The target is a bacterial HicB-like antitoxin domain-containing protein.

Target sequence: MQINYTVQIWIEDSQFVAHAMPLDIMSSGETQEKARIALDEAVHLFLVTAADMDTLEEILQETGYKLQDGNWISPDWVAIERHSMTVGV

Starting antibody Fv, numbered sequentially along its heavy (H:) and light (L:) chains: VH: EVQLVQSGAEVKKPGESLKISCKGSGYTSKFIFIGWVRQMPGKGLEWMGIINVFNSHARYSPSFQGQVTISADKSITTAYLQWSSLKASDTAMYYCARREFQGIGHDRLLWGQGTLVTVSS VL: DIVMTQTPLSSPVTLGQPASISCRSSQSLVDSRGVIFLSWLQQRPGQPPRLLIYEASRLQSGVPDRFSGSGAGTDFTLKISRVEAEDVGVYYCMQTFKTPYTFGGGTKVEIK

All structures and binding effects here are predictions, not measurements, and may be mistaken.

Problem: What does valine in place of H:Arg108 do?

Solution: Predicted binding is essentially unchanged, so the starting design remains the running best. Neither side chain at this CDR-H3 position keeps in contact with the target. Elsewhere, L:Lys98 loses its salt bridge to target Asp52, at no apparent cost.

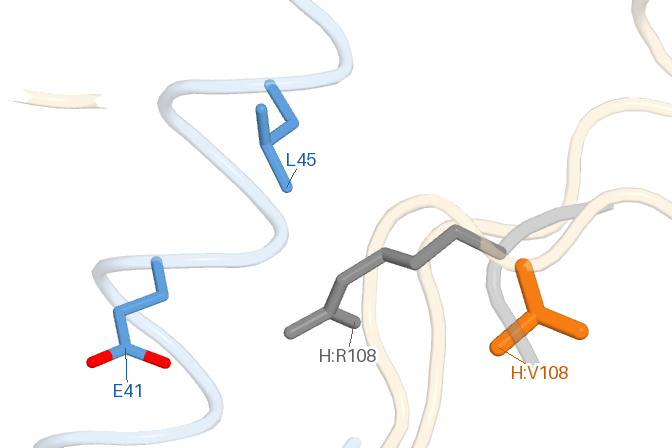
Valine (new, orange) in place of H:Arg108 (old, gray), with target Glu41 and Leu45 (blue). In every panel, a dashed line is a polar contact in that particular model; a bond that most other predictions lack is treated as absent in the text.

Problem: How does aspartate fare in place of H:Asn55, in CDR-H2?

Solution: Computed binding goes up, and this mutant becomes the running best. Aspartate keeps the hydrogen bond to target Thr55 but puts a negative charge near Glu58, where asparagine rested. The gain may instead come from neighboring contacts, including a new salt bridge between H:Lys30 and target Glu62.

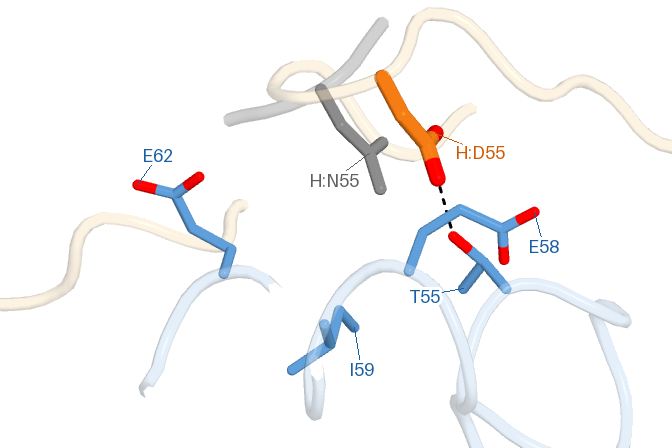
Aspartate in place of H:Asn55, with target Thr55, Glu58 and Glu62.

Problem: What about lysine in place of H:His57, together with glutamate in place of H:Gln102?

Solution: The calculation has no real preference, and the pair is left behind. In CDR-H2, lysine shifts a hydrogen bond from the backbone of target Met53 to that of Asp54 and forms salt bridges with Asp54 and Glu58. H:Arg59 loses its own bridge to target Asp54, perhaps offsetting these. In CDR-H3, glutamate repeats glutamine's contacts.

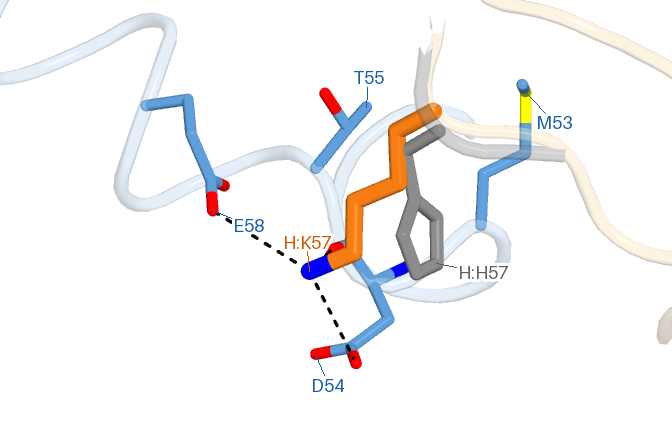
Lysine in place of H:His57, with target Met53, Asp54 and Glu58.

Problem: What happens with leucine in place of H:Gly103, in CDR-H3?

Solution: This substitution is predicted to diminish binding. Leucine reaches target Ala38, but the position's backbone hydrogen bond moves from Met26 to Ser27. H:Arg99 and H:His106 also lose hydrogen bonds to target Thr49 and Glu41, suggesting that the added bulk unsettles the loop.

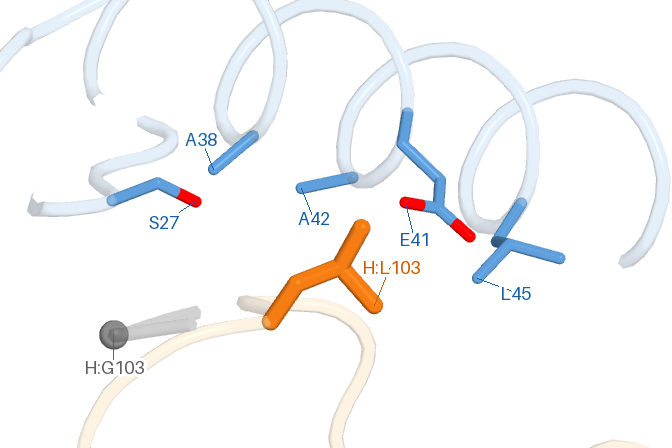
Leucine in place of H:Gly103, with target Ser27 and Ala38 and the old binder overlaid on the new pose.

Problem: How does tyrosine do in place of H:His57?

Solution: Predicted binding is reduced. Histidine hydrogen-bonds to the backbone of target Met53 and lies against Asp54 and Thr55, whereas tyrosine only grazes Met53 and Asp54. The larger ring seems to fit this polar spot poorly.

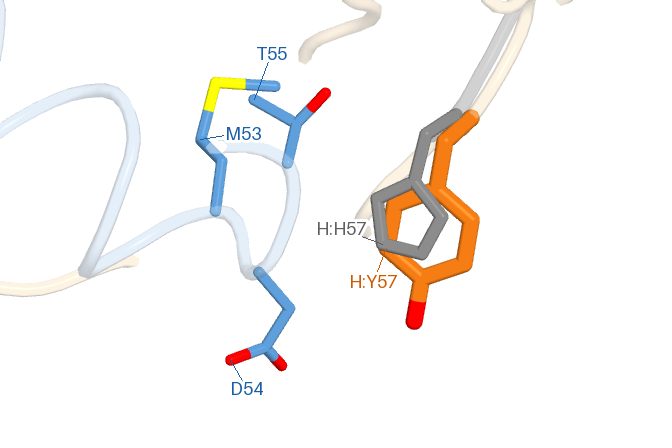
Tyrosine in place of H:His57, with target Met53, Asp54 and Thr55.

Problem: What comes of leucine in place of H:Phe33, in CDR-H1?

Solution: Computed binding goes down. Phenylalanine spans a largely hydrophobic target patch made of Phe46, Ala50, Met53, Thr55 and Ile59, of which leucine retains only Met53. Leucine is greasy too, but it probably lacks the breadth to cover this surface.

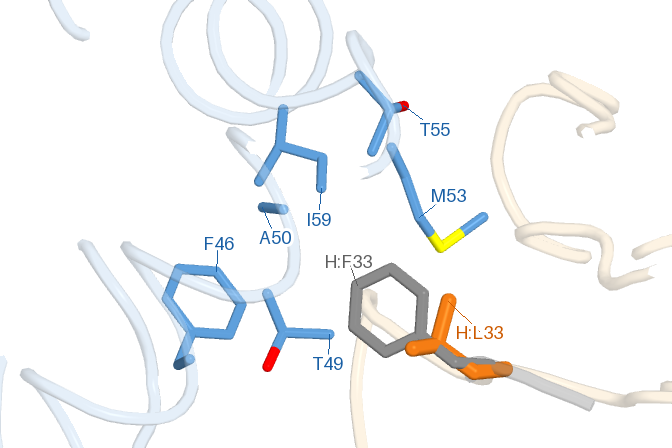
Leucine in place of H:Phe33, with target Phe46, Met53 and Ile59.

Problem: What is the effect of tyrosine in place of H:Phe54, in CDR-H2?

Solution: Predicted binding holds about level, and phenylalanine stays. Both rings rest on target Glu62, and tyrosine's hydroxyl adds a hydrogen bond to it. That bond may do little more than replace those both partners could make with water.

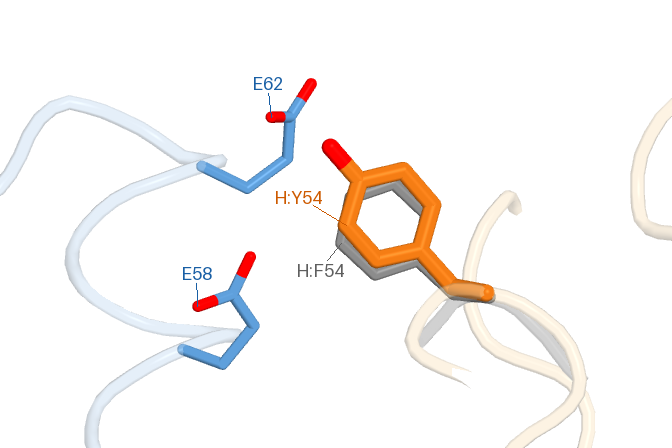
Tyrosine in place of H:Phe54, with target Glu58 and Glu62.

Problem: And methionine in place of H:Phe33?

Solution: It is disfavored by the calculation. Methionine keeps more of the target patch than leucine does, touching Phe46, Ala50 and Met53, but it misses Thr55 and Ile59. Together, the two mutants suggest that a broad, rigid ring suits this site better than an aliphatic chain.

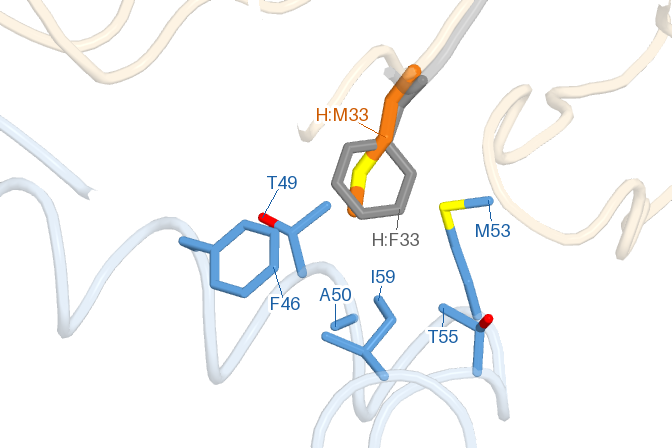
Methionine in place of H:Phe33, with target Phe46, Ala50 and Met53.

Problem: What does tyrosine in place of L:Arg33 do in CDR-L1?

Solution: Predicted binding is improved, making this the running best. Arginine leans on target His44 alone, while tyrosine covers both His44 and Glu41, plausibly because its flat ring offers a wider packing surface. Nearby, L:Val35 gains a hydrophobic contact with target Leu45, which may also help.

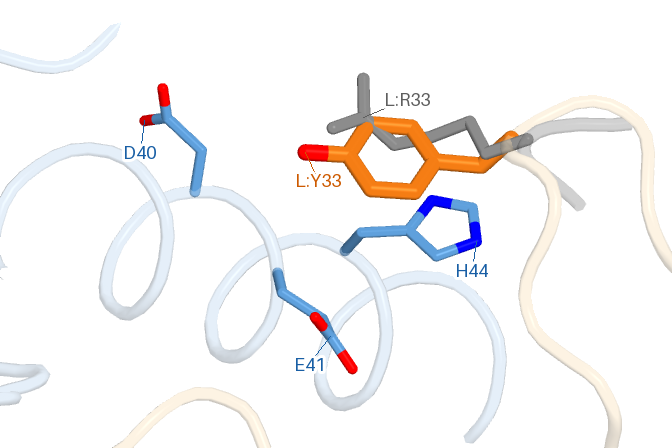
Tyrosine in place of L:Arg33, with target Glu41 and His44.

Problem: How about tyrosine in place of H:Arg59, in CDR-H2?

Solution: Computed binding drops. Arginine hydrogen-bonds to the backbone of target Asp52, lies along Met53 and pairs with the charge of Asp54. Tyrosine makes no lasting contact, presumably lacking the flexible reach and positive tip that suit this acidic stretch.

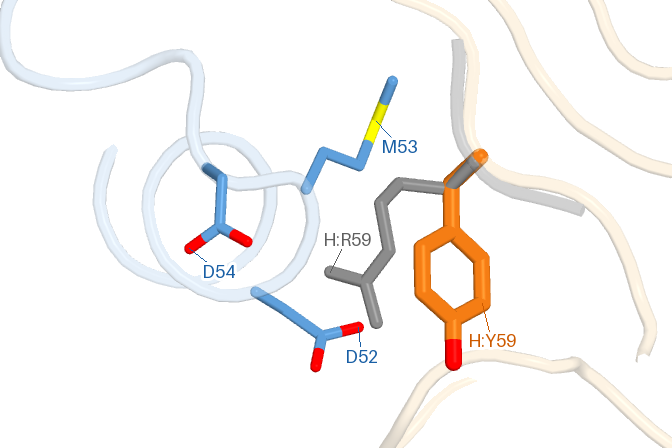
Tyrosine in place of H:Arg59, with target Asp52, Met53 and Asp54.

Problem: What follows from lysine in place of L:Thr99, in CDR-L3?

Solution: The calculation disfavors it. Lysine gains a salt bridge to target Asp54, but trades threonine's hydrogen bond to the Asp52 side chain for one to that residue's backbone. H:Arg59 loses its bond to the same backbone, so the two positive side chains may be competing.

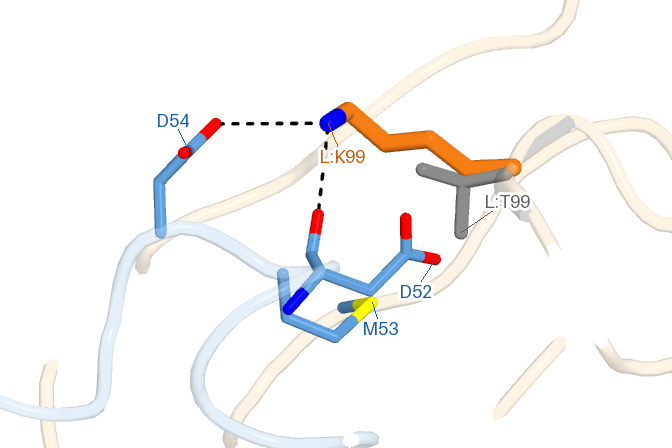
Lysine in place of L:Thr99, with target Asp52 and Asp54.

Problem: What if isoleucine in place of H:Val53 accompanies glutamate in place of H:Gln102?

Solution: Computed binding hardly moves, and neither substitution is kept. At the CDR-H2 position, neither valine nor isoleucine steadily engages the target. Glutamate, like glutamine, sits against target Ile25 and hydrogen-bonds to the Met26 backbone, without finding a partner for its charge.

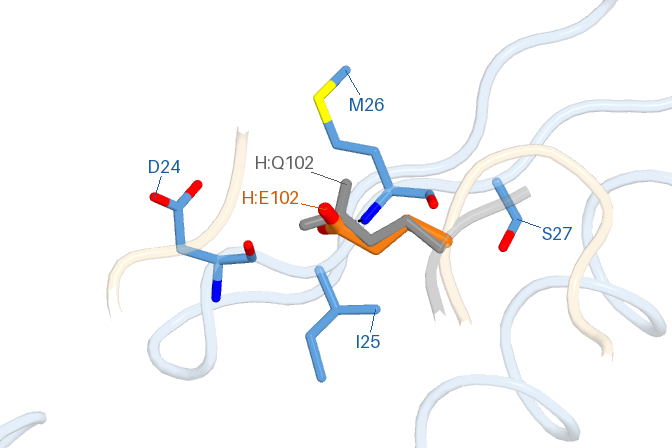
Glutamate in place of H:Gln102, with target Ile25 and Met26.

Problem: How do serine in place of H:Asn52 and lysine in place of H:His57 fare together?

Solution: This CDR-H2 pair is predicted to boost binding and joins the running best. Serine still touches target Thr55 but gives up asparagine's hydrogen bond to it. Lysine bonds to the backbone of target Asp54 and forms a salt bridge with Glu58, possibly easing that residue's repulsion of H:Asp55. The same lysine brings no net gain in its earlier pairing, and serine is never tested alone, so neither can take sole credit.

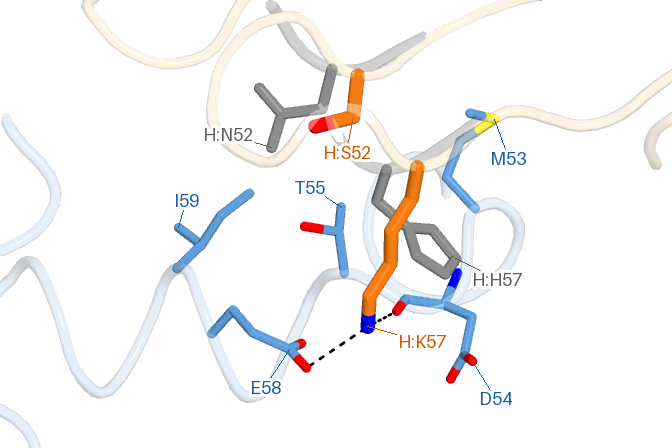
Serine in place of H:Asn52 and lysine in place of H:His57, with target Asp54, Thr55 and Glu58.

Problem: What does glutamine in place of H:Phe31 do in CDR-H1?

Solution: Predicted binding is reduced. The ring contacts target Phe46, Ile59, Glu62 and Thr63, while glutamine keeps only Phe46 and adds a hydrogen bond to the Leu23 backbone. H:Lys30 also loses its salt bridge to target Glu62. The new polar contact apparently cannot repay these losses.

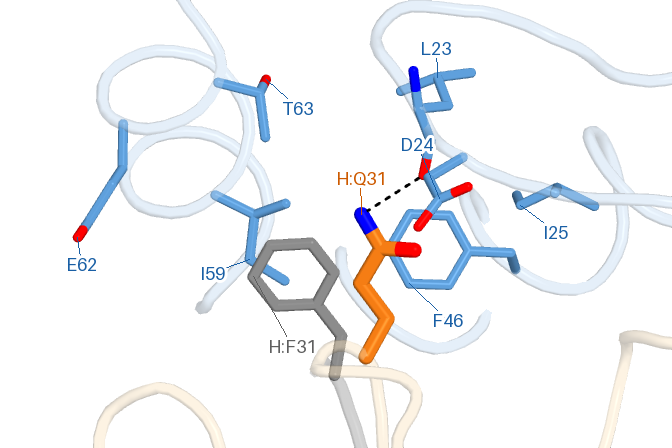
Glutamine in place of H:Phe31, with target Leu23, Phe46 and Ile59.

Problem: What about tyrosine in place of L:Asp31, combined with phenylalanine in place of L:Tyr101?

Solution: Computed binding falls steeply. In CDR-L1, tyrosine touches target His44 and Val48 but lacks aspartate's hydrogen bond to His44. In CDR-L3, phenylalanine loses faint contacts with target Thr49 and Asp52. Target Glu41 also parts from L:Tyr33 and from its salt-bridge partner L:Arg58, suggesting a wider disturbance that cannot be pinned on either substitution.

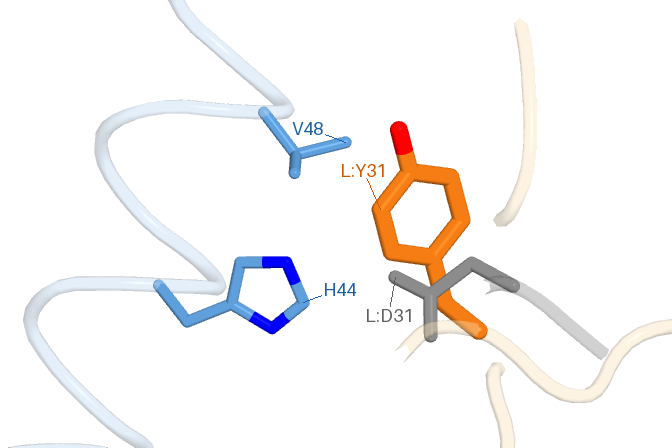
Tyrosine in place of L:Asp31, with target His44 and Val48.

The best design overall carries aspartate in place of H:Asn55, tyrosine in place of L:Arg33, serine in place of H:Asn52 and lysine in place of H:His57. Its predicted binding is greatly improved over the start, and its interface is modelled with confidence.

Final sequence: VH: EVQLVQSGAEVKKPGESLKISCKGSGYTSKFIFIGWVRQMPGKGLEWMGIISVFDSKARYSPSFQGQVTISADKSITTAYLQWSSLKASDTAMYYCARREFQGIGHDRLLWGQGTLVTVSS VL: DIVMTQTPLSSPVTLGQPASISCRSSQSLVDSYGVIFLSWLQQRPGQPPRLLIYEASRLQSGVPDRFSGSGAGTDFTLKISRVEAEDVGVYYCMQTFKTPYTFGGGTKVEIK

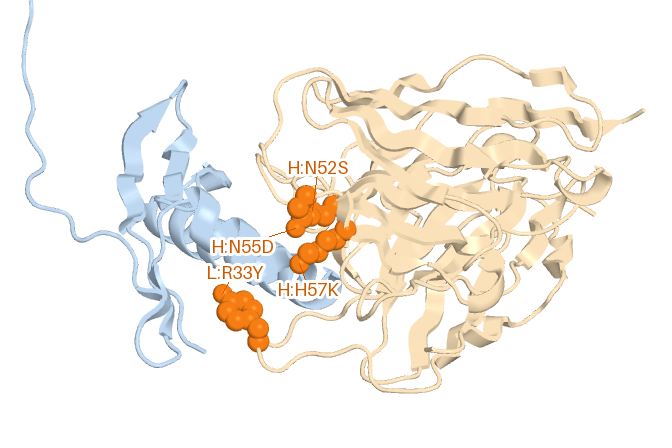
The final complex, with the target pale blue, the binder pale orange and the substituted side chains as orange spheres.

Against this target, the predictions favor an aromatic core with a well-matched polar rim. H:Phe31 and H:Phe33 cover the hydrophobic surface around target Phe46, Met53 and Ile59, supported by the untested H:Phe101 and L:Phe37 near target Leu45. Along the target's acidic stretch from Asp52 to Glu58, they favor long, positive side chains at H:Arg59 and H:Lys57 (the latter paired with H:Ser52), and short hydrogen-bonding ones at H:Asp55 and L:Thr99. Near target Glu41 and His44, the preferred arrangement has a ring at L:Tyr33 and keeps the polar contacts of L:Asp31 and L:Arg58.

The calculations argue against swapping the CDR-H1 rings for aliphatic or polar chains, adding bulk at H:Gly103, or putting tyrosine at H:57 or H:59. An extra salt bridge or hydrogen bond is not expected to be enough when it displaces good contacts already there.